# Designing a nanobody against an ASCH domain

The target is an ASCH domain-containing protein from Rhodobacterales: MNDHTENLNDTYPGAGTYCFGESKADSEAQLTLVRAGTKRLDCAALAEFGGDKDALPKVGRCDIATEWNGAPALVTKTTKVEQHRFCDVTWELAMDEGMGNSLADWKAYRSAYFGRNGGFDPEMMLVFERFDVVEDLAGRGITPTKD

The starting nanobody, numbered sequentially rather than by an antibody scheme, is: QVQLQESGGGLVQAGGSLRLSCAASGNSFSNYIFGWYRQAPGKERELVASILSPRLTDYADSVKGRFTISRDNAKNTVYLQMNSLKPEDTAVYYCAARLRRRGYRVSLEGIKFDYWGQGTQVTVSS

Folding the sequences together gives this model.
Amino acid sequence: MNDHTENLNDTYPGAGTYCFGESKADSEAQLTLVRAGTKRLDCAALAEFGGDKDALPKVGRCDIATEWNGAPALVTKTTKVEQHRFCDVTWELAMDEGMGNSLADWKAYRSAYFGRNGGFDPEMMLVFERFDVVEDLAGRGITPTKD
Amino acid sequence: QVQLQESGGGLVQAGGSLRLSCAASGNSFSNYIFGWYRQAPGKERELVASILSPRLTDYADSVKGRFTISRDNAKNTVYLQMNSLKPEDTAVYYCAARLRRRGYRVSLEGIKFDYWGQGTQVTVSS
């Protein structure tokens, strides 16, 4: 039996789990941006949620961001959720995703991202989540596993 | 796509133990969340336990402290260790899986699974 490893689902009851990015490398890069304070906004295509309202981030809820392999990385608290069409996104909204230094940079990254992940349409609806970092789980001695 | 095959069910006396295994075939085992459901005669399926990683698990109240879910990514296998079995644990047990999505919040308590095994019977006698 494992030793007395903490079960984070008990520590943060009601938290959902999620990960950033489209691959192991992308997820690691985005976690680095969050840890550096550069990234405090994320987005996903609304269609990916399949109408499941419990899958959406919820204001005031703590959730557990994981590494690509499921290892816990961060506890986040959602502070704002907005829906916008891709084509309506402004730099003032997008800048906190940490994807470059301009709206053009953000659009280049996200259009390519969505093109690889379900299809890109300039009018596609996006869900944006703004969040605070409640805890960096590296401080608990929880480290990424090789899995 | 993943295919799931349970094993390890059987007849056991109350107070005994069983370990269920779920062999997963297909690619990308590590990208799935797994769970165990059970269904007793005349009852709806209920979620017994779920796992994303060793530090992210959940259990139904009725089995907490008695059952342990685990996964072995090297063997592509999920386990349910069932201790201190009671007649009320008698059911068909199903392994289930869901592909993890980016950005998508997944609560281990209310997770909905996409892939299911055939089930294995566990019978606990008085």

All structures and binding effects here are computed predictions, not measurements.

## The CDR3 and CDR2 contacts

The binder's R105, in CDR3, forms salt bridges with target D63 and E129 and rests against Y18 and A55, near the like-charged R61. Should we worry about R105Y? Yes, predicted binding worsens sharply. No reliable pose emerges, plausibly because tyrosine cannot pair with those acidic residues.

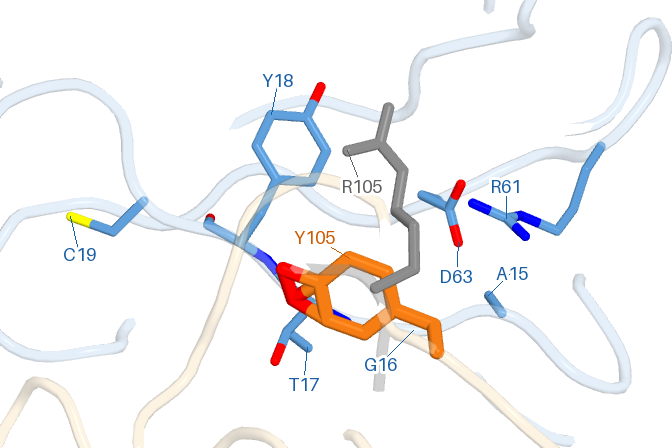
R105Y near target Y18, R61 and D63, with the old side chain gray, the new one orange and target residues blue. Throughout, dashed lines are the polar contacts of just the one model drawn; the text follows the consensus of the predictions, so the two can differ.

In CDR2, L52 lies against target T17 and G70, while CDR3's R102 touches G21, E22 and W68 and hydrogen-bonds to Y113 and N117. Is L52R/R102Y a gain or a loss? Seemingly a large loss. The modelled placement becomes uncertain, and either mutation could be responsible.

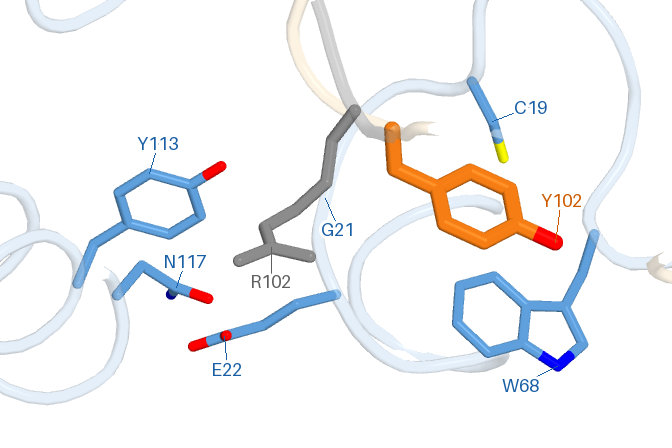
R102Y near target G21, E22, W68, Y113 and N117.

CDR2's L56 nestles among target L8, T17, I64 and P72, and D58 hydrogen-bonds to N9. Is there a binding penalty for L56T/D58H? Yes, a heavy one is predicted. With no dependable pose, we can only suspect reduced hydrophobic contact, a disrupted hydrogen bond, or both.

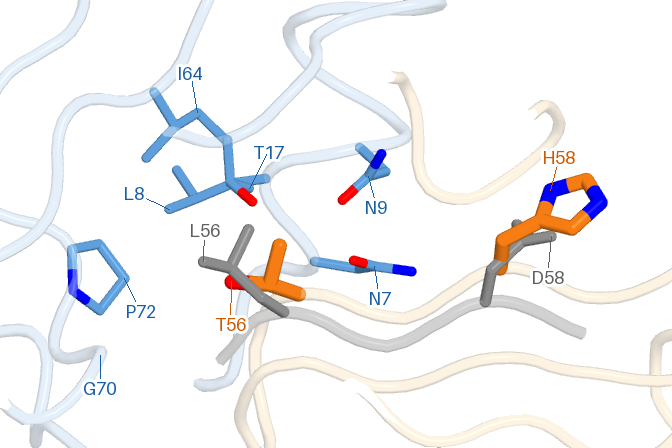
L56T/D58H near target L8, N9, T17, I64 and P72.

S30, in CDR1, only grazes target N69, whereas R105 holds its salt bridges. Is S30D/R105S predicted to strengthen or weaken binding? To weaken it. D30 still grazes N69, but S105 merely brushes target A15, G16 and T17, and binder R102 loses contacts with E22 and Y113. The missing salt bridges are the likelier cause, though the mutations are not separated.

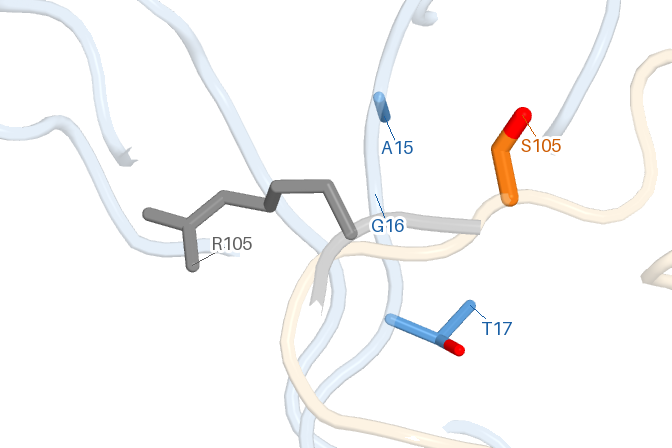
R105S near target A15, G16 and T17, with the old binder laid onto the new pose.

L52P/R105K alters both the leucine beside target T17 and G70 and the arginine paired with D63 and E129. Does it cost anything? Yes, predicted binding falls. P52 keeps only T17, K105 bridges only to D63, and binder R100 loses hydrogen bonds to T66 and E67. Proline may distort CDR2, but this trial cannot assign blame.

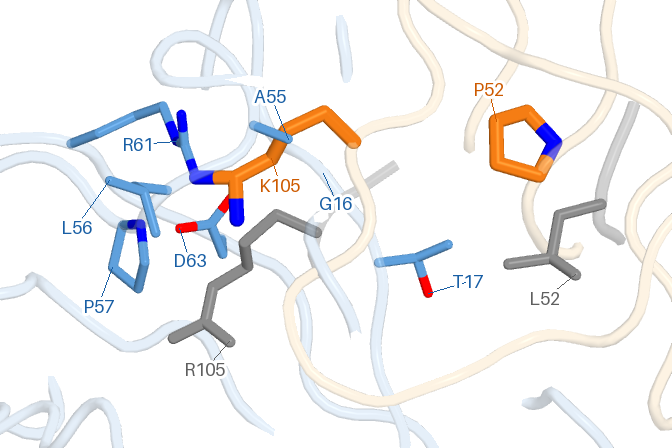
L52P/R105K near target T17, A55, R61 and D63.

CDR3's S107 lightly touches target A15 and G16. Is S107D cause for concern? Yes, binding is predicted to worsen. Aspartate makes only glancing contact with target R61, without a salt bridge, while binder L52 loses G70 and R100 loses its bond to E67. The added charge may unsettle the neighboring contacts.

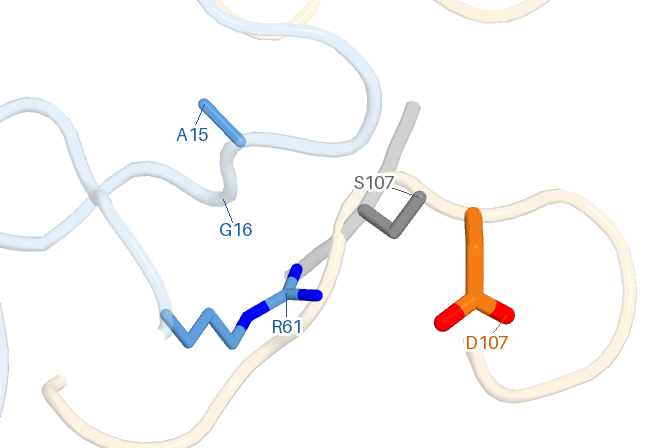
S107D near target A15, G16 and R61.

## The hydrophobic side of CDR2

L56 sits among target L8, T17, I64 and P72, while CDR1's N31 skims W68. Would you call N31D/L56Q a gain or a loss? The prediction is a large loss. D31 makes no lasting contact. Q56 hydrogen-bonds to target N9, A15 and G16, but binder L52 and S53 lose G70, and D58 loses N9. As with threonine, a polar side chain seems a poor substitute here, although neither is tested alone.

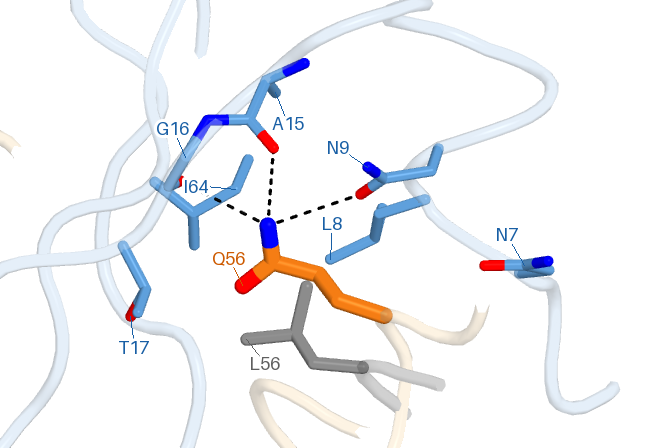
L56Q near target L8, N9, A15, G16 and I64.

L52G removes the side chain lying against target T17 and G70. Any penalty? Yes, a large computed one. Glycine scarcely reaches T17, the pose shifts, and binder R100 loses its bonds to the E67 and W68 backbone. Leucine probably helps seat the nanobody, which would also fit the arginine and proline results.

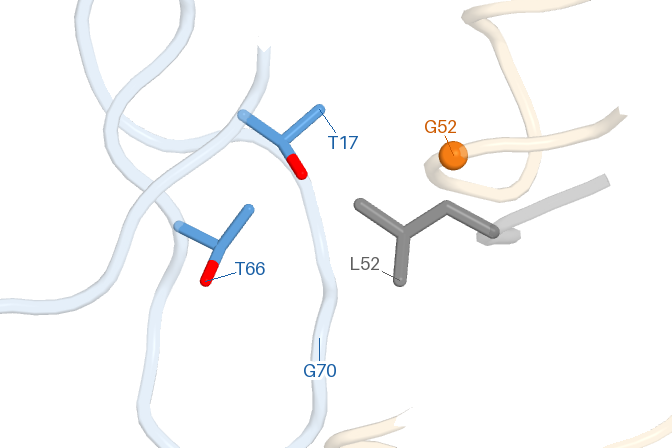
L52G near target T17, T66 and G70.

## CDR3 and the acidic residues

The binder's Y104 touches target F49 and A55 and hydrogen-bonds to D52, while R105 pairs with D63 and E129. Should Y104L/R105K strengthen or weaken binding? It is predicted to strengthen it, and becomes the current lead. L104 lies against target E48 and F49, and K105 keeps both salt bridges. Lysine evidently can serve here, casting suspicion on proline in L52P/R105K, but neither new mutation earns sole credit.

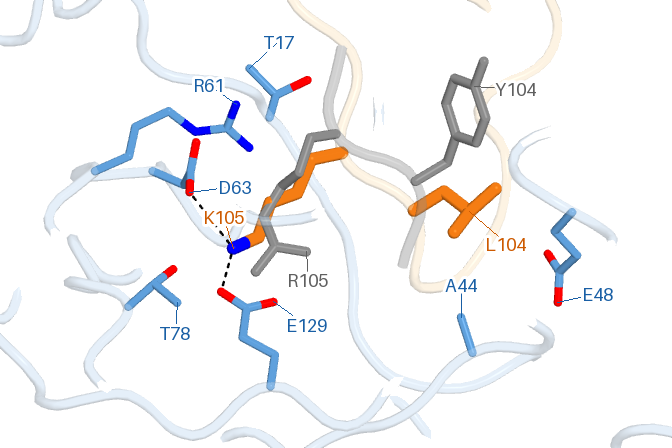
Y104L/R105K near target E48, R61, D63 and E129.

## Backbone contacts and their neighbors

In the current lead, CDR2's R55 touches target P72 and hydrogen-bonds to the backbone of L8 and R140. CDR3's R100 touches C19 and bonds to T66 and the Y18 backbone. Does R55K/R100K cost us binding? Yes, a great deal in the prediction. No trustworthy pose remains. Both charges are preserved, so arginine's reach or hydrogen-bonding geometry probably matters at one site or both.

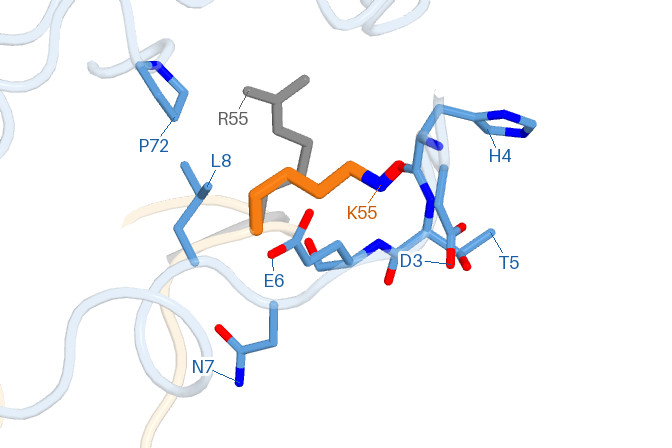
R55K near target E6, N7, L8 and P72.

R55G/V106A trims that same R55, along with CDR3's V106, whose backbone hydrogen-bonds to target T17. Should that worry us? Yes, modelled binding drops steeply, and the binder cannot be placed with confidence. Backbone bonds could in principle survive both mutations, so the side chains may help hold their loops in shape.

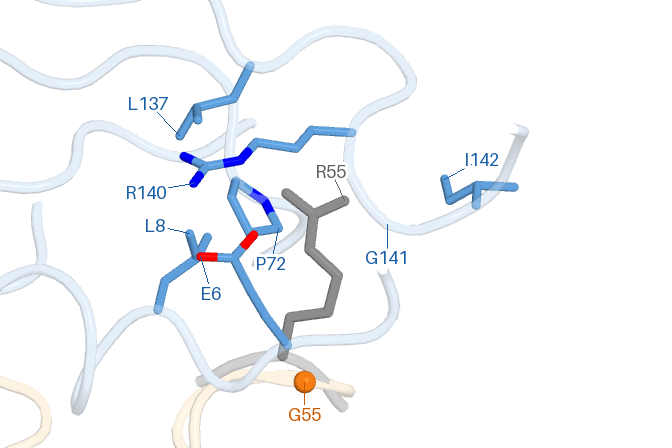
R55G near target L8, P72 and R140, with the variant laid onto the earlier design's pose.

CDR3's E109 has no consistent contact with the target. Is E109P a gain or a loss? Seemingly neither, and it is not kept. Proline also stays clear of the target. Binder R55 and T57 gain contacts with T5 and N9 while G103 loses a backbone bond to C19, changes that may cancel.

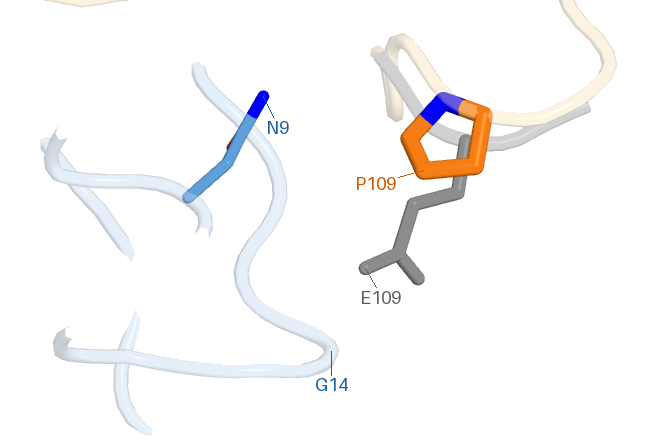
E109P with target N9 and G14.

R100S shortens the arginine that reaches target Y18, C19 and T66. Does it carry a penalty? Yes, a severe one is predicted. Serine has no sustained contact with the target, suggesting that this position needs a long hydrogen-bond donor.

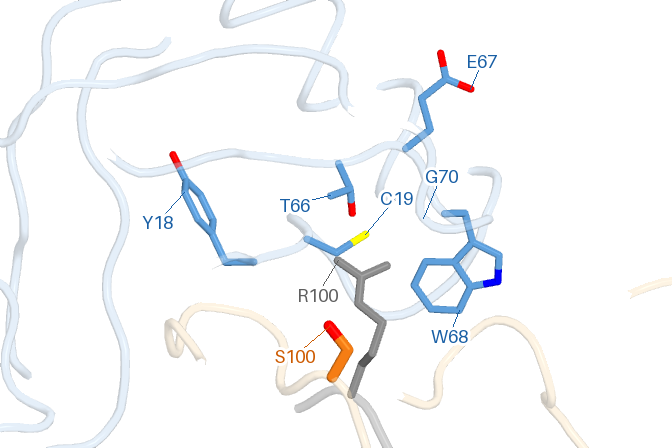
R100S near target Y18, C19, T66 and W68.

## Around the edges of the interface

In CDR3, S107 brushes target A15 and G16, and G110 makes no regular contact. Is S107N/G110T expected to strengthen or weaken binding? To strengthen it, so both mutations join the current lead. N107 lightly touches target G14, A15 and G16, T110 stays off the surface, and binder K64 gains a salt bridge with D10. The mutated residues' own contacts do little to explain the gain.

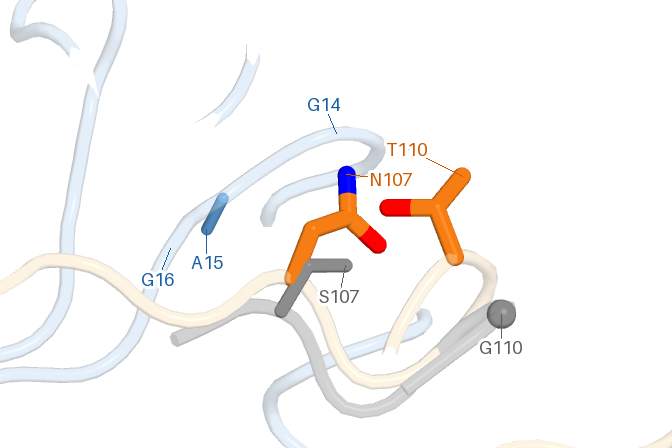
S107N/G110T near target G14, A15 and G16.

In CDR2, R55 shares a backbone hydrogen bond with target L8, and T57 bonds to N7. Does R55F/T57L cost anything? No, predicted binding holds about level, and the current lead stays. Both backbone bonds survive. F55 lies against target T5, P72, I142 and T143, and L57 against N7, while binder K64's salt bridge disappears. Given the glycine and lysine trials, a broad side chain may matter more than charge at 55.

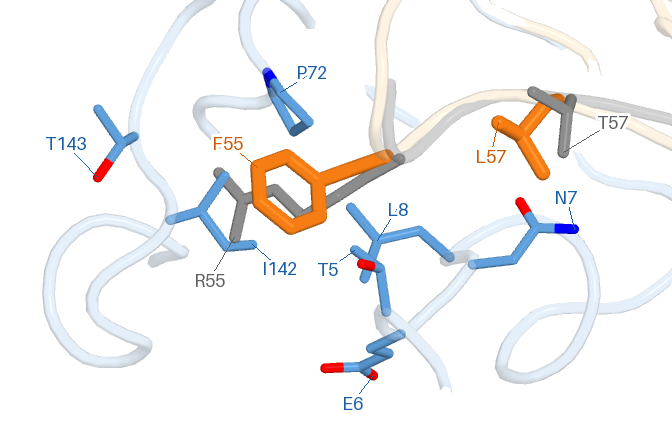
R55F/T57L near target T5, N7, L8, P72 and I142.

CDR3's G103 shares a backbone hydrogen bond with target C19. Should we fear G103R? No, it is predicted to enhance binding, and is kept. Arginine forms a salt bridge with target E48 and both touches and hydrogen-bonds to Y113. Binder R102 takes over the C19 bond, and R100 and R102 bond to the W68 backbone. The long, positive side chain probably reaches partners that glycine cannot.

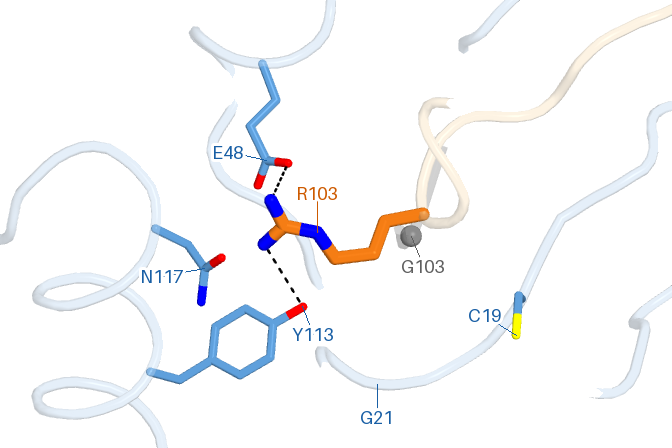
G103R near target C19, E48 and Y113.

## What this target wants

The best design carries G103R/Y104L/R105K/S107N/G110T, is modelled with confidence, and is predicted to bind far better than the start: QVQLQESGGGLVQAGGSLRLSCAASGNSFSNYIFGWYRQAPGKERELVASILSPRLTDYADSVKGRFTISRDNAKNTVYLQMNSLKPEDTAVYYCAARLRRRRLKVNLETIKFDYWGQGTQVTVSS

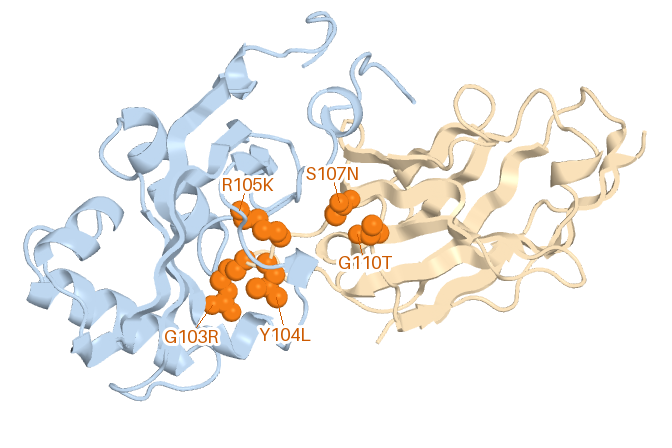
The final complex, with the target pale blue, the binder pale orange and side chains that differ from the start as orange spheres.

The predictions favor a positively charged CDR3, with arginine at 103 for target E48 and Y113, and lysine or arginine at 105 for D63 and E129. They favor keeping R100 for T66, R102 against C19 and W68, and V106 bonded to T17. Leucine at 104, beside F49, and the N107/T110 pair help in combinations whose individual contributions remain unknown.

In CDR2, they favor leucines at 52 and 56 against target T17, I64 and P72, and a broad side chain at 55. S53, T57 and D58 supply hydrogen bonds to G70, N7 and N9, though leucine at 57 is tolerated alongside F55.

The clearest mutations to avoid are L52G, R100S, R105Y and S107D, each predicted to weaken binding on its own. Paired trials also argue, less firmly, against polar residues at 56 and against shrinking 55 or 106.